# Minibinder swaps against a putative prefoldin subunit alpha

The target was the putative prefoldin subunit alpha from Aquifex aeolicus.

Target sequence: MAEEKKEVQKTPEQKMDELNRQLRGYMANIEALRAEISVINQSITDLRTAEATLRSLKELGKGKEVLIPVGATAQIKAKSEGVDEVIMSIGTGISAVMSYDEAVDRIRKEIAALEALRRALEEAIADLYNKIEELLEEVRKVGQEEAKK

Starting binder sequence: GPVSGTFTSPEGVVADMEIELIDSDDEADTYFIEAPVSKDGLNLDIDFLAEKPFDGDAPKIVAIVKRDPDDDLDDLYDTAKKASDLVAEVLTN

Predicted structure:
Amino acid sequence: MAEEKKEVQKTPEQKMDELNRQLRGYMANIEALRAEISVINQSITDLRTAEATLRSLKELGKGKEVLIPVGATAQIKAKSEGVDEVIMSIGTGISAVMSYDEAVDRIRKEIAALEALRRALEEAIADLYNKIEELLEEVRKVGQEEAKK
Amino acid sequence: GPVSGTFTSPEGVVADMEIELIDSDDEADTYFIEAPVSKDGLNLDIDFLAEKPFDGDAPKIVAIVKRDPDDDLDDLYDTAKKASDLVAEVLTN
């Protein structure tokens, strides 16, 4: 008496559901990585602005008039004391007094680290797009099988 | 006038605090604190700006550390953070 062999067969609908879940998963991961890159880009822009501002203040020299933003809509006039010393954040609630050169070096190193992280995230996105392309080929195969009916 | 004292944390941070009330409004007192801080041979000069709210929330503290450029920033951060916690304890007790 032969025992019936059962292969676990997925219906076309079950195959398509699994492919769609994987597709949504990959797309969600891409969107999360894009959101991280957007935050990184803003951080790089802020750091570049800080470096440029420090450079401009150094070239301007101390004792010169500058405009200091107060919130988004107002400015006040002040005189720069120069940038021989810069107060730089080194952690939550903690700042350290640094020389101009040390502050700029720290800013540049942070930008370089963020640029490296961004490249890694961009590579991860590229890998996810490759996985999506493979998945879309499987979707086309399921559709071709249905069309042969 | 400023109030002075020497305070020691359980972690061995010693801070010679000079505490000055610099502002008071409906919501909080604001203190400026000048503190030489030492721990395990590390010596820092730290200025604290502390806002102690009247509603019982913990003080909000910002520290500005004056240091030797050769000091290890991680050790400096750890010591400054512990000193900040000590300031919070002093202001709430």

Every structure and every effect on binding described here was predicted by computer, and none was measured.

## Strand 5 and the loop after it

Round 1 entered K66R, and predicted binding improved relative to the starting design. The lysine, on binder strand 5, had only grazed target V97. Arginine rested against that valine and formed a salt bridge with target E85, probably because its longer reach and broad charged tip could serve both neighbors at once. K66R was carried forward in the running best.

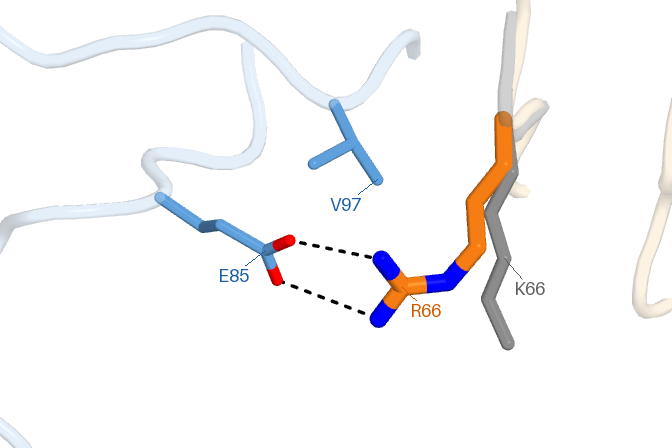
K66R with target E85 and V97, with the old side chain in gray, the new one in orange and target residues in blue. Dashes in these pictures mark polar contacts in a single prediction; some don't hold up in repeat predictions, and the text doesn't count them.

Round 2 flagged I64W as probably looser than the running best in the prediction. Isoleucine on strand 5 had leaned against target I87, and tryptophan did the same without gaining a partner. Both are hydrophobic, so the large, rigid ring may simply have fitted less well. I64 stayed.

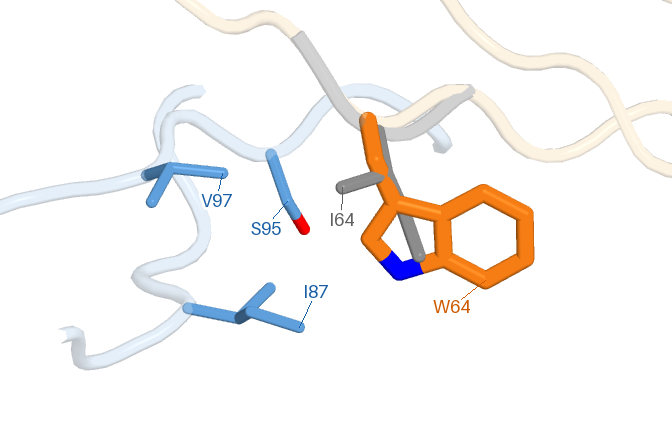
I64W with target I87, S95 and V97.

In round 3, the call for D25T with R67K was that predicted binding went down. Binder position 25, on strand 2, made no lasting target contact in either form. In the loop, R67 had formed a salt bridge with target E102 and a hydrogen bond to the backbone of target V97. Lysine kept only the bridge, and binder I64 lost touch with target I87. The loop swap was the likelier cause, though this round could not separate the two, and neither was kept.

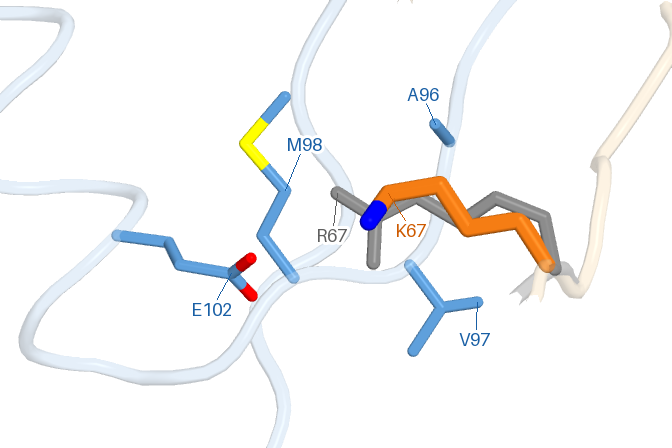
R67K with target A96, V97, M98 and E102.

With A63T in round 4, modelled binding deteriorated relative to the running best. The backbone of A63 was hydrogen-bonded to those of target G93 and S95, helping to pair strand 5 with a target strand. Threonine preserved these bonds and touched target I94, but binder I64 came away from target I87. Its branched side chain may have crowded the paired strands, and the swap was dropped.

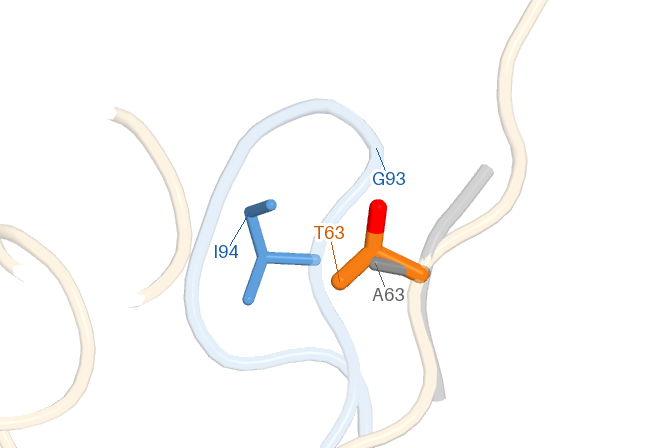
A63T with target G93 and I94.

Round 5 flagged R67L, predicted to be far looser than the running best. Leucine has neither the charge that arginine offered target E102 nor a side-chain donor for the backbone of target V97. That loss was a plausible cause, but the binder could not be placed reliably, so its new contacts were unknown. R67 remained.

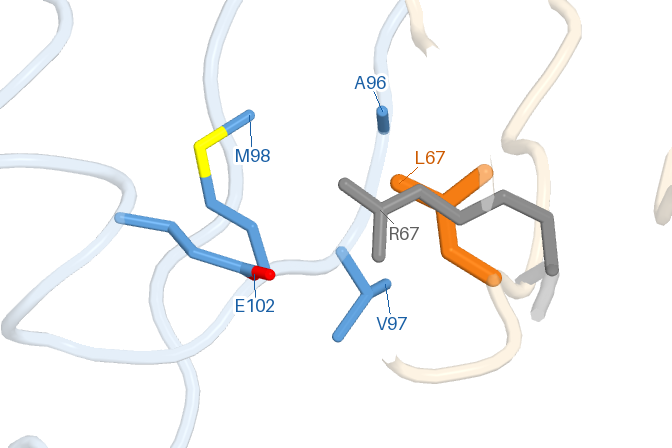
R67L with target A96, V97, M98 and E102.

## Helix 1 and strand 5 around target I94

For D25T with K81Q in round 6, the computed call on binding was flat. Position 25 again had no steady partner, and on binder helix 1, glutamine at 81 brushed target I94 as lightly as lysine had. Neither swap was kept. Because D25T was tolerated here, suspicion for round 3 fell more heavily on R67K.

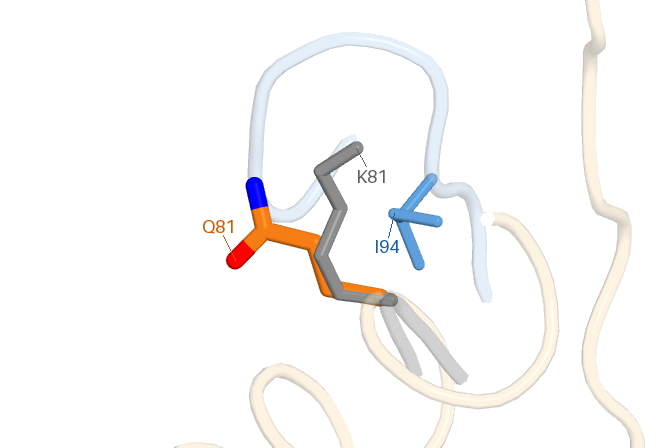
K81Q with target I94.

Round 7 entered V65H, and predicted binding deteriorated sharply against the running best. V65 had continued the strand pairing through backbone hydrogen bonds with target S95 and V97. Valine favors an extended strand, and a bulkier, more polar histidine may have disturbed that arrangement, although no trustworthy pose emerged to show how. The binder kept V65.

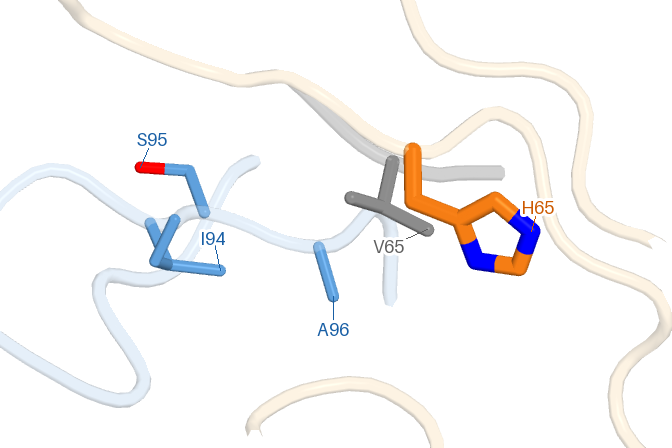
V65H with target I94, S95 and A96.

Round 8 flagged V62S with K81Q as probably a little tighter than the running best in the model. On strand 5, serine skimmed target G93 just as valine had, while glutamine at 81 now settled against target I94. K81Q had not made that closer contact in round 6, and V62S was never tried alone, so neither could take sole credit. Both joined K66R in the running best.

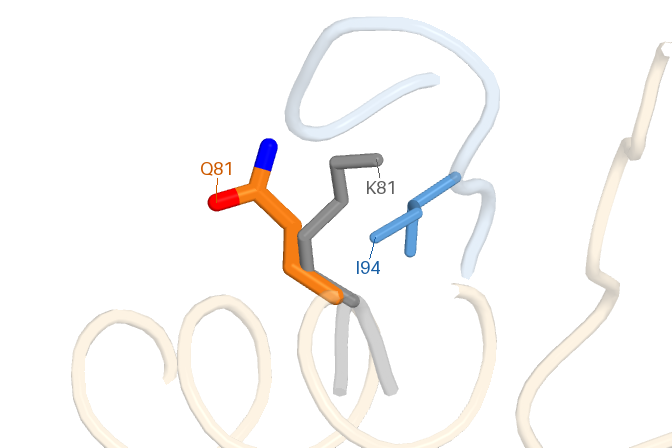
K81Q beside target I94.

The call for Y77Q in round 9 was that predicted binding went slightly down. The tyrosine on helix 1 had covered target I90, G91 and I94 and hydrogen-bonded to the backbone of target T92. Glutamine instead bonded to the backbone of target I90. Elsewhere, binder L76 gained contact with target I90, while binder I64 lost target I87. A broad ring seemed to suit this nonpolar patch somewhat better than an amide, and Y77 stayed.

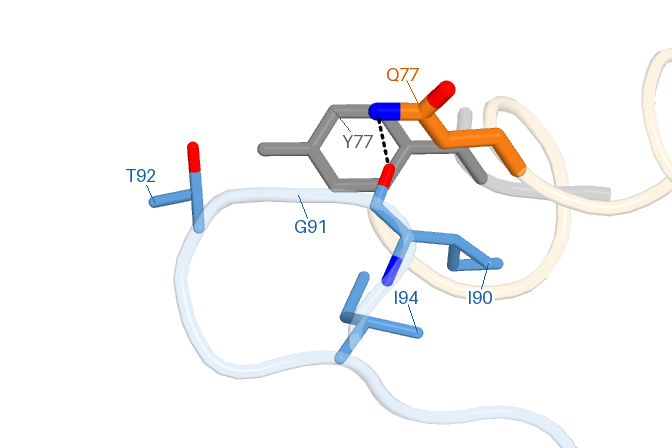
Y77Q with target I90, G91, T92 and I94.

With A80Y in round 10, modelled binding deteriorated slightly. Both residues touched target I94 from helix 1, but with the larger one present, binder Y77 lost its hold on target G91 and I94. Binder S62, V65 and L73 gained contacts with target G93, I94 and R106, respectively. The ring apparently rearranged the interface without benefit, and it was not kept.

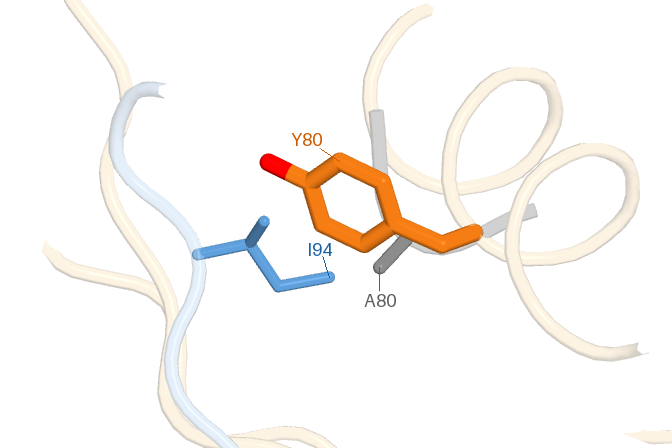
A80Y with target I94.

## The loop near target E102 and the alanines near I94

Round 11 flagged R67K with D70G, predicted to be looser than the running best. Both swaps lay in the binder loop. Lysine retained the salt bridge with target E102, and position 70 had no stable target contact before or after, so the contacts did not explain the decline. A less suitable bridge geometry or added flexibility from glycine could have contributed. Both swaps were dropped.

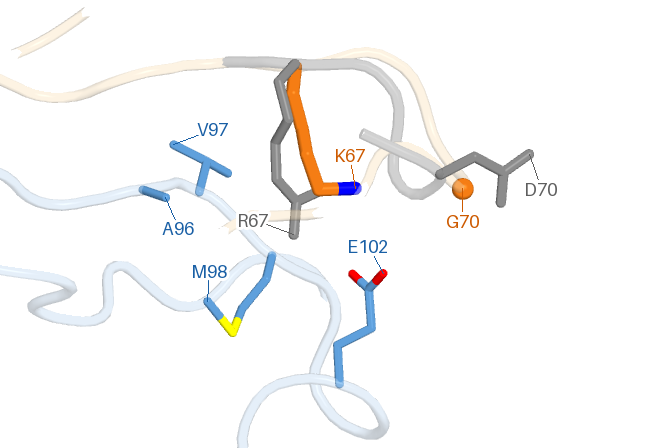
R67K and D70G with target A96, V97, M98 and E102.

For A80V in round 12, the call was that predicted binding stayed about flat. Valine met target I94 as alanine had. Binder Y77 again lost contact with target G91 and I94, but this time gained a hydrogen bond to the backbone of target I90, which may have offset the loss. Extra bulk at 80 had again brought no advantage, and A80 remained.

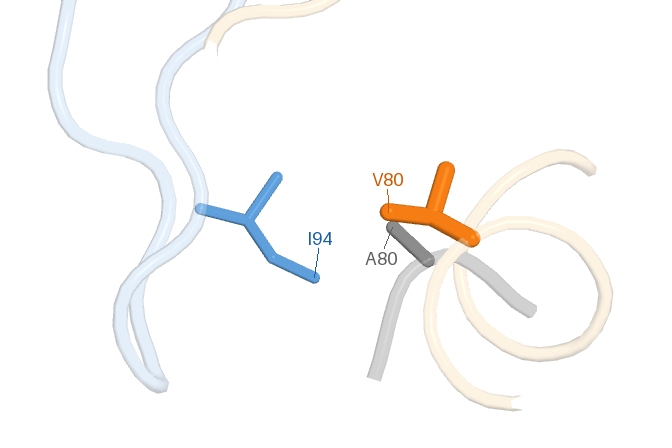
A80V with target I94.

Round 13 entered A63V with R67K, and computed binding deteriorated greatly relative to the running best. Valine kept the backbone bonds to target G93 and S95 and reached target I94, while lysine still bridged to target E102. Binder V65 gained target A96, and binder L73 gained target I90 and A96, but binder I64 and Y77 lost target I87 and I90, respectively. Added contacts were thus no guarantee of a better prediction. Neither swap was carried forward.

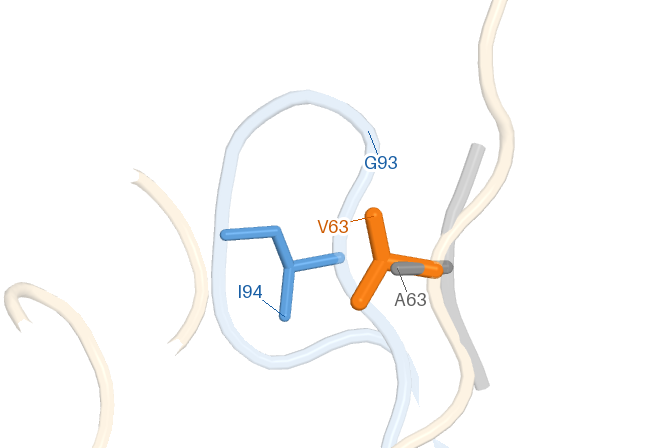
A63V with target G93 and I94.

## Nonpolar side chains on strand 5 and helix 1

Round 14 flagged I64N with V65Y as far looser than the running best in the prediction. I64 had rested on target I87, and V65 had paired with the backbone of target S95 and V97. The variant gave no dependable pose. A polar amide at 64 could have weakened hydrophobic packing, and a large ring at 65 could have obstructed pairing, but their effects were inseparable. Both were discarded.

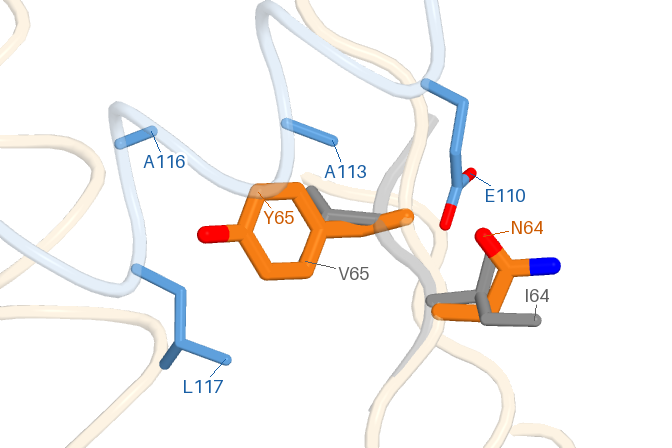
V65Y and I64N with target E110, A113, A116 and L117, with the old binder overlaid on the new pose.

The call for A63V alone, in round 15, was that predicted binding went down. Like threonine earlier, valine preserved the bonds to target G93 and S95 and added contact with target I94. Both residues branch right beside the backbone, which suggested that this shape fitted poorly here. The decline was smaller than in round 13, implying that R67K had added a cost there. A63 stayed.

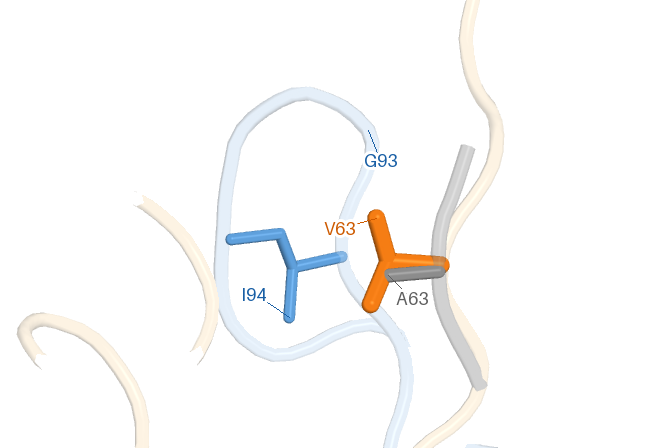
A63V beside target G93 and I94.

With I64L and V65I in round 16, modelled binding persisted essentially unchanged. Leucine kept target I87 and also reached target S95, A96 and V97. Isoleucine at 65 maintained the backbone pairing and nestled against target I94 and A96. Binder A63 and L73 gained target I94 and A96, respectively, and binder D74 formed a salt bridge with target R106. The strand appeared to tolerate similar aliphatic residues, though the contacts did not explain the lack of gain. The running best stood.

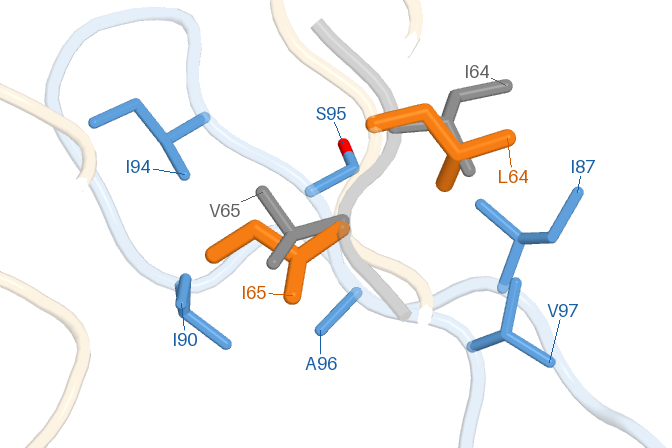
V65I and I64L with target I87, I90, I94, S95, A96 and V97.

Round 17 flagged A63S as probably indistinguishable from the running best in predicted binding. Serine held the backbone bonds to target G93 and S95, and neighboring binder S62 drew closer to target G93. Small and unbranched, serine did not press on target I94 as threonine and valine had, consistent with limited room at 63. The swap was not kept.

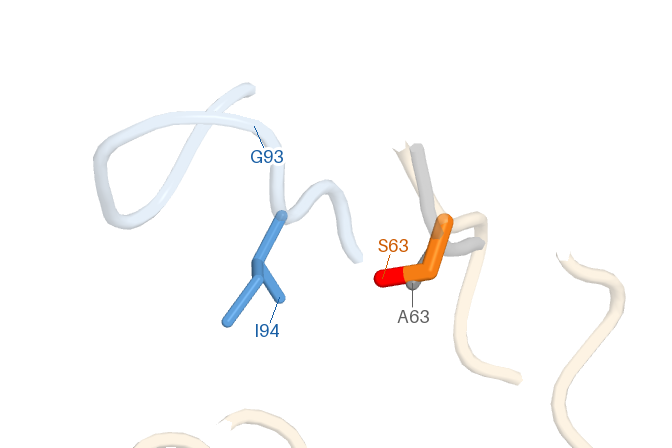
A63S with target G93 and I94.

For L76V in round 18, the call was that predicted binding went up. Both leucine and valine made only glancing contact with target I90 from helix 1, so direct contacts did not account for the gain. The shorter side chain might have let the helix settle differently, but that remained conjecture. L76V joined the running best.

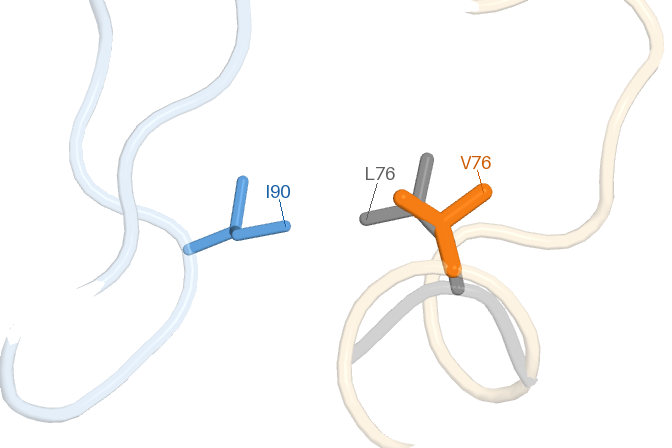
L76V with target I90.

## The whole interface

The best design overall carried V62S, K66R, L76V and K81Q. It was predicted to bind far better than the starting design, with moderate confidence in its modelled interface.

Final binder sequence: GPVSGTFTSPEGVVADMEIELIDSDDEADTYFIEAPVSKDGLNLDIDFLAEKPFDGDAPKISAIVRRDPDDDLDDVYDTAQKASDLVAEVLTN

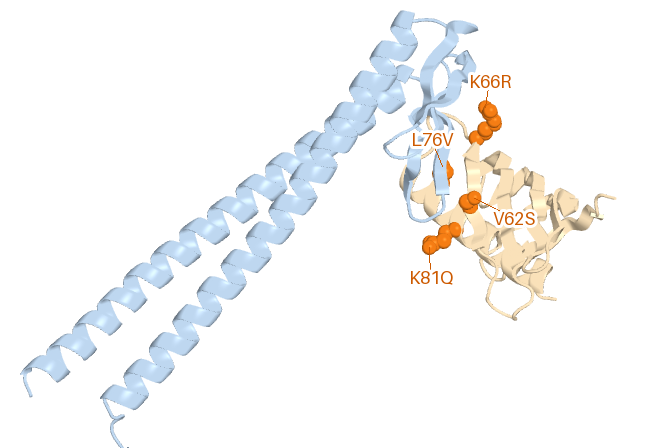
The final complex, with the target in pale blue, the binder in pale orange and the side chains that differ from the start as orange spheres.

## What this target wants from a binder

The predictions favored a binder strand whose backbone paired with target G93, S95 and V97 through positions 63 and 65. Position 63 did best with a small residue, alanine or serine. Positions 64 and 65 suited medium aliphatic side chains, with 64 resting on target I87. Arginine was favored at both 66 and 67, where it met target E85 and E102, respectively.

On binder helix 1, the predictions modestly favored tyrosine at 77 over the target's I90, G91 and I94 patch. Alanine sufficed at 80, and valine was preferred to leucine at 76 for unclear reasons. Binder L73 touched target M98 in the final model but was never varied, and S62 and Q81 helped slightly as a pair.

The predictions argued against threonine or valine at 63, tryptophan at 64, histidine at 65, the pair of I64N and V65Y and, more mildly, tyrosine at 80. At 67, leucine was strongly disfavored, and every variant with lysine there fared worse despite keeping the positive charge.